# Mutating an antibody Fv against a streptococcal NAD(P)-binding domain

The target is an NAD(P)-binding domain-containing protein from Streptococcus.

Target sequence: MKIKRLIFISSVGSLNEVTQPFSRIALAAFKKLNPGYIEMHQRLVKVIESSDFDYTIIRPGSLINADKIAYSITHRDEPFKGLFVSRKSVADFVVNIIKSPNSYIQENIGLAE

Starting Fv, numbered sequentially along each chain: VH: EVQLQESGAELMKPGASVKISCKATGYTDDASIVEWIKQRPGHSLEWIGEIFEAENEIYYNEKVKGKVTFTADASSNTAYMQLSSLTSEDSAVYYCARLTLFGTYWGQGTTLTVSS VL: DIELTQSPATLSVTPGDSVSLSCRASQSVRANFHWYQQKSHESPRLLIKYALSSISGIPSRFSGSGSGTDFTLSINSVETEDFGVYFCQQDYDYPYTFGGGTKLDIK

A model of the two together, with the target as the first chain:
Amino acid sequence: MKIKRLIFISSVGSLNEVTQPFSRIALAAFKKLNPGYIEMHQRLVKVIESSDFDYTIIRPGSLINADKIAYSITHRDEPFKGLFVSRKSVADFVVNIIKSPNSYIQENIGLAE
Amino acid sequence: EVQLQESGAELMKPGASVKISCKATGYTDDASIVEWIKQRPGHSLEWIGEIFEAENEIYYNEKVKGKVTFTADASSNTAYMQLSSLTSEDSAVYYCARLTLFGTYWGQGTTLTVSS
Amino acid sequence: DIELTQSPATLSVTPGDSVSLSCRASQSVRANFHWYQQKSHESPRLLIKYALSSISGIPSRFSGSGSGTDFTLSINSVETEDFGVYFCQQDYDYPYTFGGGTKLDIK
């Protein structure tokens, strides 16, 4: 029997959820420098969400190297609020899912400080 | 240094239309959002709406829907706001502001006077 | 619409006094909150972005505090150039809104 638990790290902007002015400008600049990246994540998210995997999709904001672990979550149908999140914060969220494997089943979660 | 120059003061009759321009100079080809703000004499600032041409996004305050139209010309770095069916309540100073990754820049304001 | 309520409407102070201006949001705007100064016959000038962050070229006597719904702009040792009207603004949700303003007058 293959394992059906999937944790996928996607990207902010894959759900058209970015509404804050500075974040919209930053995302537009990122898309100009990285053509196709957000579109790729939009397609991948659609494929994963159509599956029967026990998935958790994580959409982090712009990743920074900081020692602080601080974040809030936004759900799939909520506007993404914030801009940055530390790599340690994303790792902490993933570890919390591993410790509680039935948490966030078939959910798409935005992370930002 | 980015500078925003708005079109000059306007004196208009009720029922007319006016188009206010907001030209950016010193601007490079960066993504930016243009905000439009109204200020009637003795009143606070009112957000009219915004245009983000790079993303084909336009948002209007519902209070001005049907009165205001935003356009932009990327080749001249100029944003426009057209106000239609002018009334005395449209008499105000109109500001444009351009939000960029590097800062927020304001035009000098365009005074619109609508009188019979 | 998110309503921003500024108080007081007017402050009359002597140069050298320290003051605090209050702005309260009708719902949480987290840190999507900004302070502007407007002097007579001038465009607004951004003083503090994201509730707390200073702006290059703005005197250090200006500082911001608060998050969520309750925000304060502090001016330590007011100078004559500081007189004017101060507005708070939120850009958390559409429509973006401004407070009614606090006028800082010379006593």
């Amino acid at each position: 029997m293959k394992i059906k638990r999937l944790i996928f790290i996607s990207s902010v902007g894959s759900l058209n959820e970015v509404t804050q002015p500075f974040s919209r400008i930053a995302l537009a600049a990122f898309k100009k420098l990285n053509p196709g990246y957000i579109e790729m994540h939009q397609r991948l998210v659609k494929v994963i969400e159509s599956s029967d995997f026990d998935y958790t999709i994580i959409r982090p904001g712009s990743l920074i190297n900081a020692d602080k672990i601080a974040y809030s979550i936004t759900h799939r149908d909520e506007p993404f609020k914030g801009l940055f999140v530390s790599r340690k914060s994303v790792a902490d969220f993933v570890v919390n899912i591993i410790k509680s494997p039935n948490s966030y089943i078939q959910e798409n979660i935005g992370l930002a400080e | 240094e980015v500078q925003l120059q708005e079109s000059g003061a306007e004196l208009m009759k009720p029922g007319a239309s006016v188009k206010i321009s907001c030209k950016a100079t010193g601007y490079t080809d960066d993504a930016s959002i243009v905000e439009w703000i109204k200020q009637r004499p003795g009143h606070s600032l009112e957000w009219i709406g915004e245009i983000f041409e790079a993303e084909n996004e336009i948002y209007y305050n519902e209070k001005v829907k049907g009165k205001v139209t935003f356009t932009a010309d990327a080749s001249s770095n100029t944003a426009y706001m057209q106000l239609s069916s002018l009334t005395s309540e449209d008499s105000a100073v109109y500001y444009c502001a351009r939000l960029t990754l590097f800062g927020t820049y304001w035009g000098q304001g365009t005074t619109l006077t609508v009188s019979s | 619409d998110i309503e921003l309520t500024q108080s007081p409407a007017t402050l009359s102070v002597t140069p050298g006094d320290s003051v605090s201006l209050s702005c309260r949001a009708s719902q949480s705007v987290r840190a999507n909150f900004h302070w502007y100064q407007q002097k007579s016959h001038e465009s607004p000038r951004l003083l503090i972005k994201y509730a707390l962050s200073s702006i290059s070229g703005i005197p250090s006597r200006f500082s911001g505090s608060g998050s969520g719904t309750d925000f304060t702009l502090s001016i330590n040792s007011v100078e004559t150039e500081d007189f004017g009207v101060y507005f708070c603004q939120q850009d958390y949700d559409y429509p973006y809104t401004f407070g009614g303003g606090t006028k800082l007058d010379i006593k």

All structures and effects here are computed, and none is confirmed by experiment.

## CDR-H1 and the VL loops

Trial 1. Together, VH Ala31Leu, VL Asn32Phe and VL Tyr92Leu are predicted to favor binding. VH Ala31 only grazes the target, whereas leucine reaches Ala28, Ala29 and Lys32 on its helix. VL Phe32 trades a hydrogen bond to target Gln20 for packing against Gln20, Lys81 and Gly82. VL Leu92 keeps a backbone hydrogen bond to target Gln20 and exchanges Lys81 for Thr19. Added nonpolar contact plausibly helps, though the credit cannot be divided. This design becomes the incumbent.

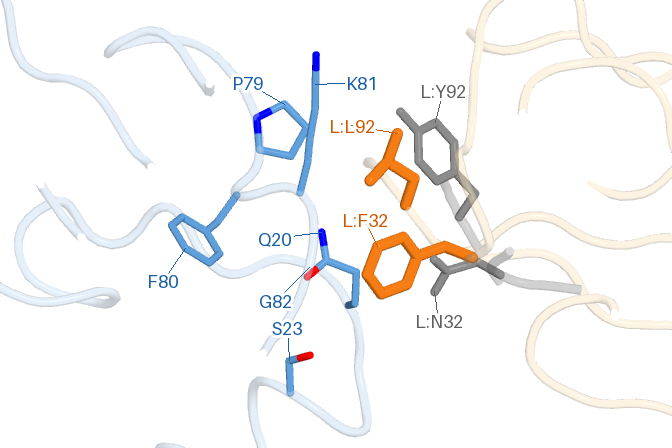
VL Tyr92Leu and Asn32Phe near target Gln20, Lys81 and Gly82, with old side chains gray, new ones orange and target residues blue. Only one of the repeated predictions is pictured each time, with dashes for its possible hydrogen bonds; the discussion ignores those that don't recur across predictions.

## CDR-H2 and CDR-H3

Trial 2. Adding VH Phe52Leu, Thr100Ala and Leu101Val should make binding much weaker. In the incumbent, VH Phe52 covers target Arg24, Ile25 and Ala28, while VH Leu101 and, marginally, Thr100 meet Ile25. All three side chains shrink, which may leave Ile25 uncovered, but the mutant cannot be placed reliably enough to tell.

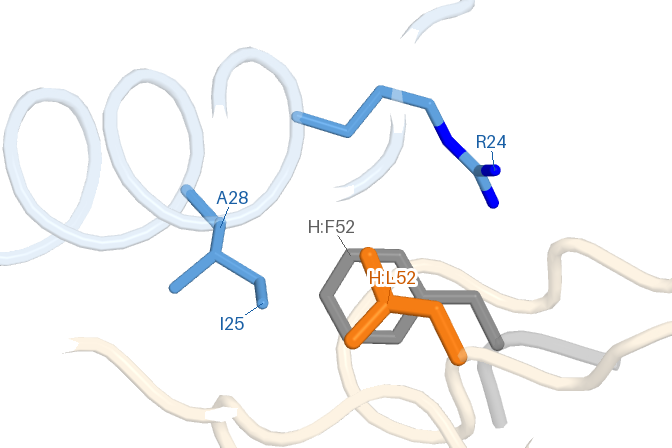
VH Phe52Leu beside target Arg24, Ile25 and Ala28.

Trial 3. Next is VH Phe52Asp, which is predicted to hurt binding. Aspartate forms a salt bridge with target Arg24 but gives up the ring's packing, and VH Glu57 loses its own bridge to that arginine. With VH Glu50 and Glu57 already serving Arg24, another acid seems a poor exchange for a nonpolar surface.

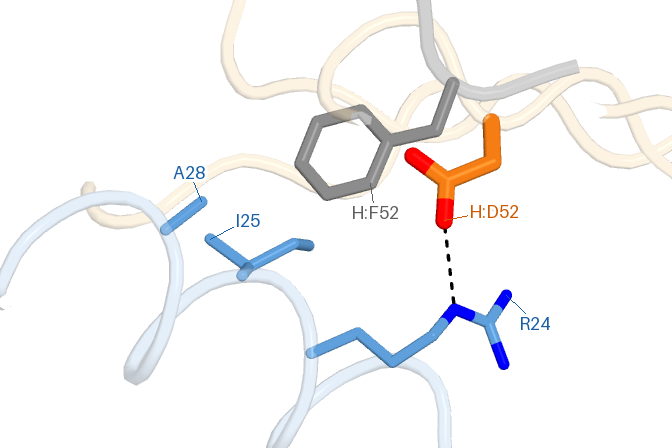
VH Phe52Asp beside target Arg24, Ile25 and Ala28.

## The loop contacts and the helix face

Trial 4. Once VL Arg30Ser and Asp93Leu are in the sequence, predicted affinity is about unchanged. Serine drops the arginine's hydrogen bonds to target Ser72 and the backbone of Lys81 and Glu113. VL Leu93 rests on target Pro79 as aspartate did. New hydrogen bonds from VL Tyr50 and Asp91 to target Gln20 may offset the losses. The incumbent stays.

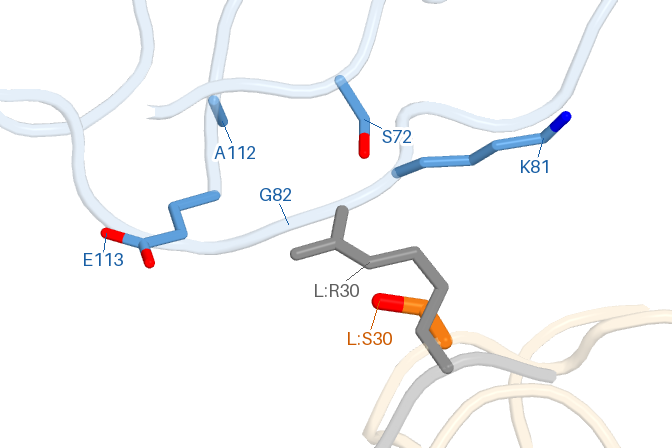
VL Arg30Ser near target Ser72, Lys81 and Glu113.

Trial 5. VH Phe52Tyr with VL Tyr96Ile, versus the incumbent: far weaker predicted binding. VH Tyr52 retains only target Arg24, and VH Glu55 loses its salt bridge to target Lys31. VL Ile96 replaces neither the tyrosine's packing on target Pro21 nor its hydrogen bond to the Thr19 backbone. Either mutation could be responsible.

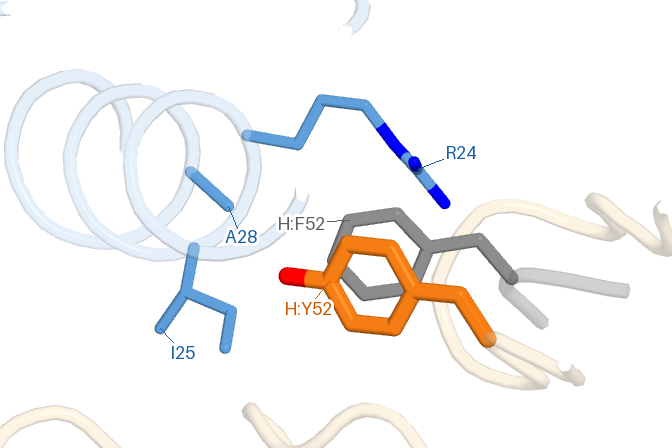
VH Phe52Tyr beside target Arg24, Ile25 and Ala28.

Trial 6. When VH Thr104Val is introduced, modelled binding is essentially unchanged. Threonine makes no lasting contact, while valine, with a methyl in place of the hydroxyl, touches target Phe22. The chemistry suits an aromatic ring, but the contact brings no clear benefit and the mutation is not kept.

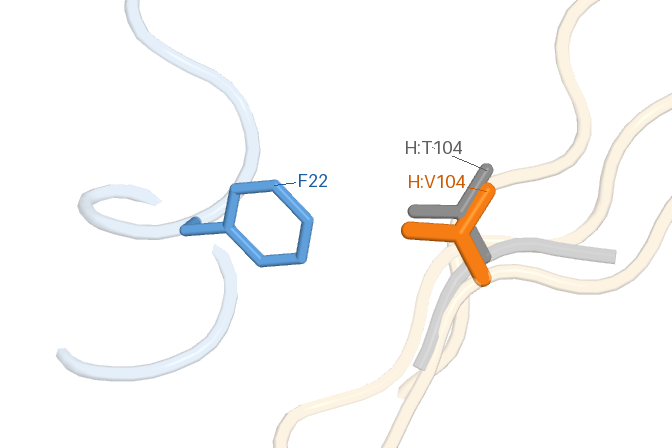
VH Thr104Val beside target Phe22.

## Around target Leu83 and Phe22

Trial 7. The pair VL Arg30Ser and Ala31Ile is predicted to be favorable for binding. Serine again sheds the arginine's hydrogen bonds, though here it stays against target Lys81. Isoleucine reaches target Leu83, which alanine did not, and VL Phe32 and Tyr50 join it there. This hydrophobic cluster is a likely explanation, although neither mutation is tested alone. Both carry forward.

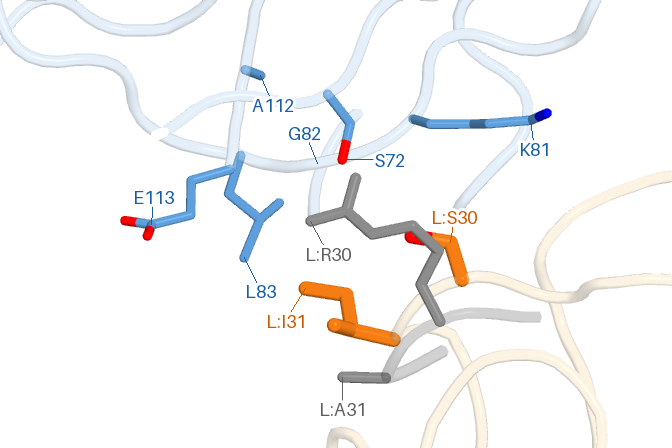
VL Arg30Ser and Ala31Ile near target Lys81, Leu83 and Glu113.

Trial 8. Adding VH Thr104Val to this new incumbent should make binding tighter. Valine again meets target Phe22, and now VH Leu99 moves onto that ring as VH Leu101 leaves it. The contrast with trial 6 suggests that a contact's worth depends on the surrounding sequence. Valine is kept.

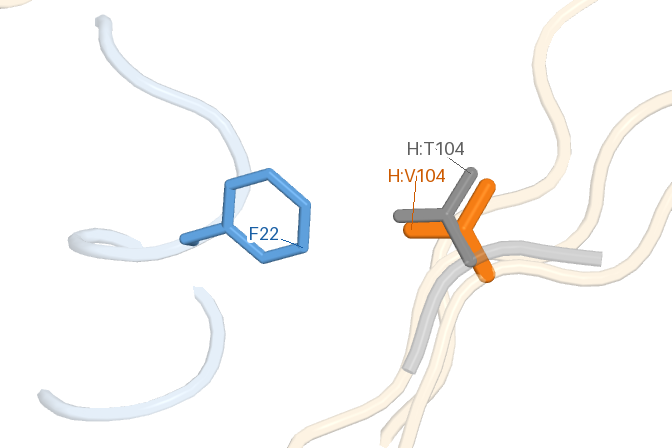
VH Thr104Val next to target Phe22.

## Around target Gln20, Pro21 and Arg24

Trial 9. Consider VH Glu35Met with VL Phe32Ser and Asp91Thr: predicted binding hardly changes. VH position 35 loses a faint contact with target Pro21, and VL Ser32 surrenders most of the ring's packing. VL Thr91 keeps target Pro21 and hydrogen-bonds to Gln20, as VL His34 now also does. These polar gains may balance the loss. None of the mutations is kept.

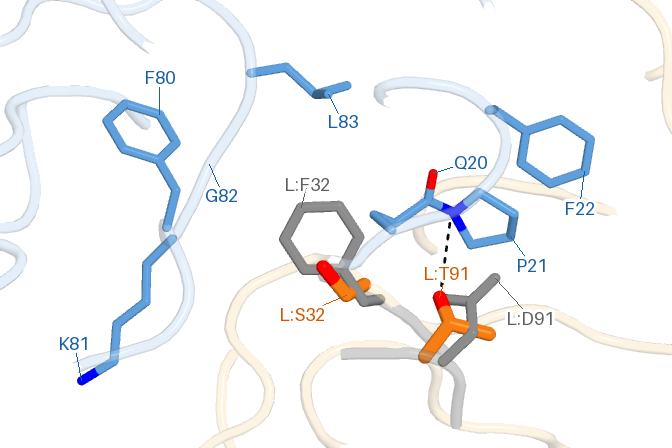
VL Phe32Ser and Asp91Thr near target Gln20, Pro21 and Gly82.

Trial 10. With VH Phe52Met, VL Tyr94Lys and VL Tyr96Lys in place, affinity is expected to be much lower. Methionine holds only target Ile25. The lysines lose the tyrosines' hydrogen bonds to target Arg24 and the Thr19 backbone, along with the packing on Pro21. Positive charge near Arg24 may add to the cost.

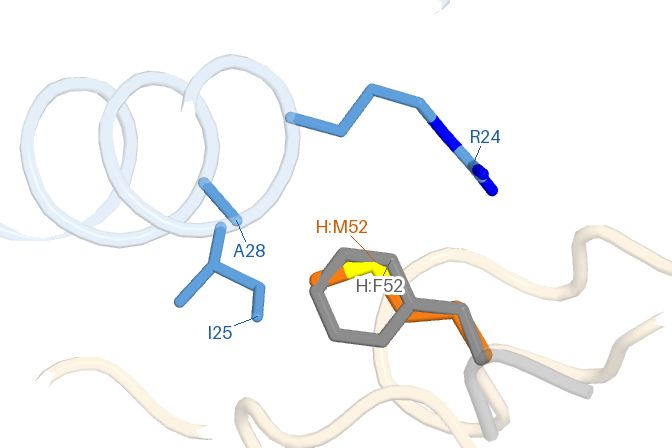
VH Phe52Met beside target Arg24, Ile25 and Ala28.

Trial 11. VH Glu55Asp, VH Glu57Asp and VL Phe32Asn, versus the incumbent: weaker in the prediction. The aspartates keep the charge but are one carbon shorter, and the salt bridges to target Lys31 and Arg24 vanish, suggesting that reach matters. VL Asn32 also retreats from target Lys81, Gly82 and Leu83, keeping only Gln20.

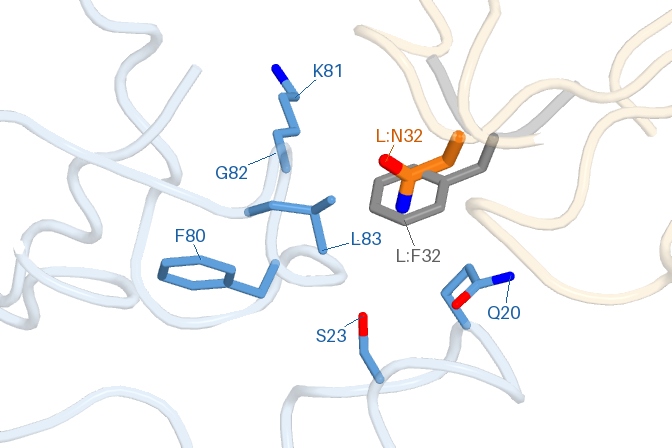
VL Phe32Asn near target Gln20, Lys81, Gly82 and Leu83.

Trial 12. When VH Phe52Leu and Val104Ile are introduced, modelled binding is weakened. Leucine merely brushes target Arg24 and no longer covers Ile25 or Ala28. Isoleucine, though larger than valine, loses target Phe22. Being hydrophobic is apparently not enough without the shape to fit.

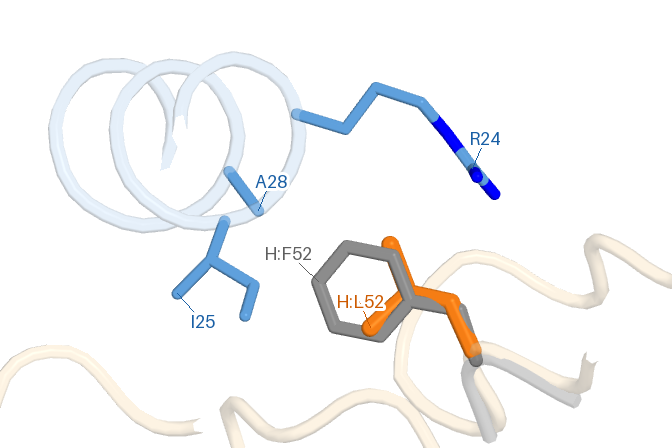
VH Phe52Leu by target Arg24, Ile25 and Ala28.

## CDR-L3

Trial 13. VL Asp93Ala is predicted to be unfavorable for binding. Alanine scarcely reaches target Pro79, and neighboring VL Leu92 loses its backbone hydrogen bond to target Gln20. Farther away, VH Leu99 and Val104 leave target Phe22. Since leucine was tolerated at this position in trial 4, albeit with a second mutation, size may matter more than charge.

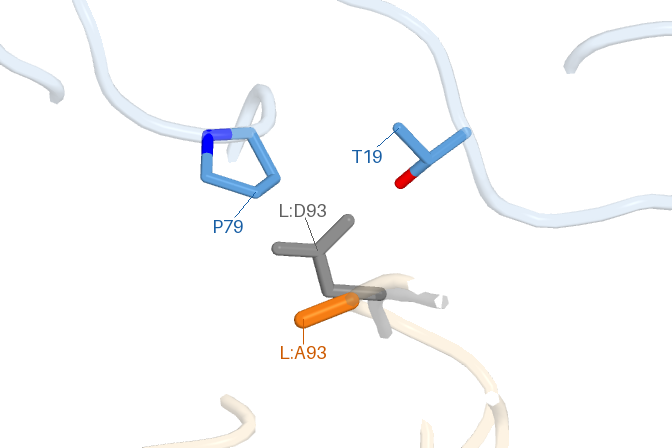
VL Asp93Ala near target Thr19 and Pro79.

Trial 14. Adding VL Asp91Ile should make binding much weaker. Isoleucine still sits against target Pro21, but VL Leu92 loses its bond to target Gln20, VL Ser30 leaves Lys81 and VH Tyr59 leaves Arg24. The local contact does not explain so large a drop. Threonine's tolerance in trial 9 hints that the site prefers a small polar residue.

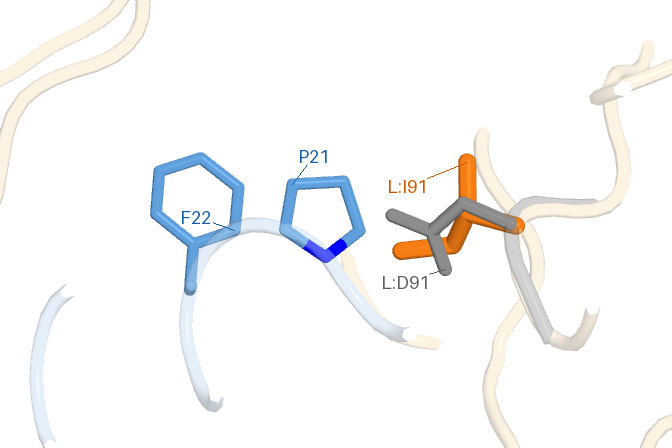
VL Asp91Ile beside target Pro21 and Phe22.

## Around target Gly82 and Arg24

Trial 15. Take VH Glu57Tyr with VL Phe32Tyr: the pair is predicted to hurt binding badly. VH Tyr57 replaces a salt bridge to target Arg24 with packing, and VH Tyr59 loses that arginine. VL Tyr32 gains a hydrogen bond to the target Gly82 backbone but lets go of Leu83. The lost charge pairing is a plausible cause, though it is not isolated.

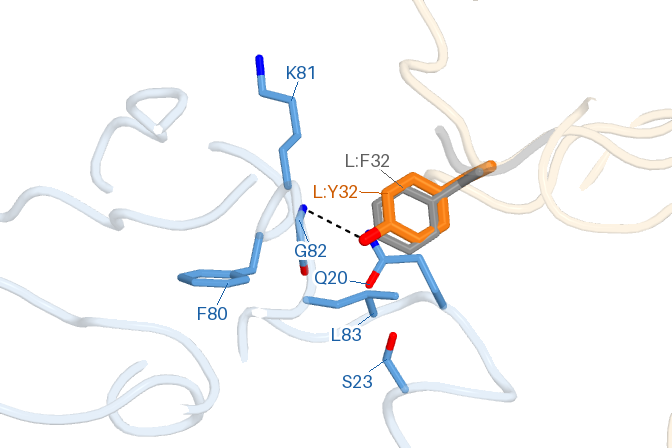
VL Phe32Tyr near target Gln20, Lys81, Gly82 and Leu83.

Trial 16. Once VL Phe32His and Ala51Pro are in the sequence, predicted affinity is higher. Histidine gives up target Lys81 and Leu83, packs against Gln20 and Gly82, and hydrogen-bonds to the Gly82 backbone. Tyrosine also made that bond, so it is no guarantee of improvement. VL position 51 has no lasting contact as either residue, though proline may stiffen its loop. VL Ile31 gains target Gly82, and VL Lys49 gains Phe22. Both mutations are kept.

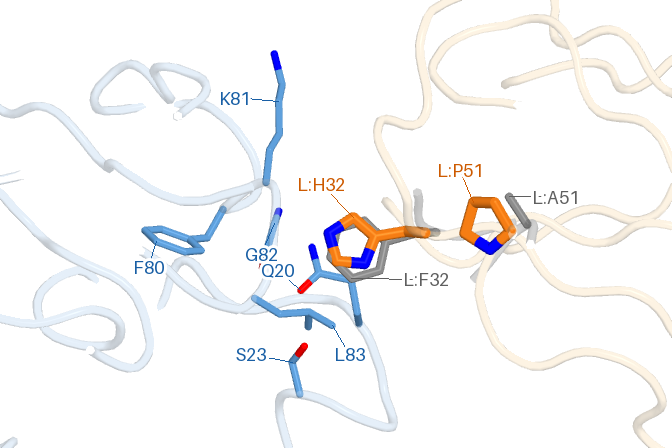
VL Phe32His and Ala51Pro, with target Gln20, Gly82 and Leu83.

## The whole interface

The best design is that of trial 16, with a confidently modelled interface and far better predicted binding than the start. It carries VH Ala31Leu and Thr104Val, and VL Arg30Ser, Ala31Ile, Asn32His, Ala51Pro and Tyr92Leu.

Final sequence: VH: EVQLQESGAELMKPGASVKISCKATGYTDDLSIVEWIKQRPGHSLEWIGEIFEAENEIYYNEKVKGKVTFTADASSNTAYMQLSSLTSEDSAVYYCARLTLFGVYWGQGTTLTVSS VL: DIELTQSPATLSVTPGDSVSLSCRASQSVSIHFHWYQQKSHESPRLLIKYPLSSISGIPSRFSGSGSGTDFTLSINSVETEDFGVYFCQQDLDYPYTFGGGTKLDIK

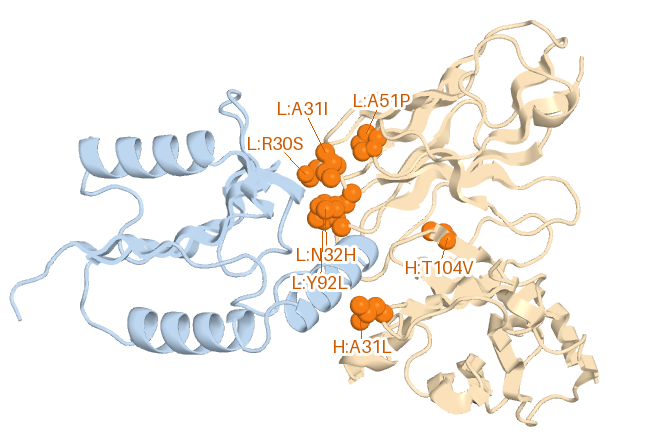
The final complex, with the target pale blue, the binder pale orange and side chains that differ from the start as orange spheres.

On the target's helix, the predictions favor nonpolar cover flanked by long acids. VH Phe52 spans target Arg24, Ile25 and Ala28, and every design replacing it fares worse, although only aspartate is tested alone. VH Leu31 extends the cover to target Ala29 and Lys32, while VH Leu99 and Val104 meet Phe22. VH Glu50 and Glu57 pair with target Arg24, and VH Glu55 with Lys31.

Along the target's loops, they favor a mix of packing and backbone hydrogen bonds: VL Tyr94 and Tyr96 at target Thr19 and Pro21, VL Leu92 at Thr19 and Gln20, and VL His32 at Gly82. Hydrophobic VL Ile31 suits neighboring target Leu83.

They disfavor isoleucine at VL 91 and trimming VL 93 to alanine. On the less direct evidence of combined mutations, they also argue against shortening VH Glu55 and Glu57, removing the charge at VH 57, and replacing VL Tyr94 or Tyr96.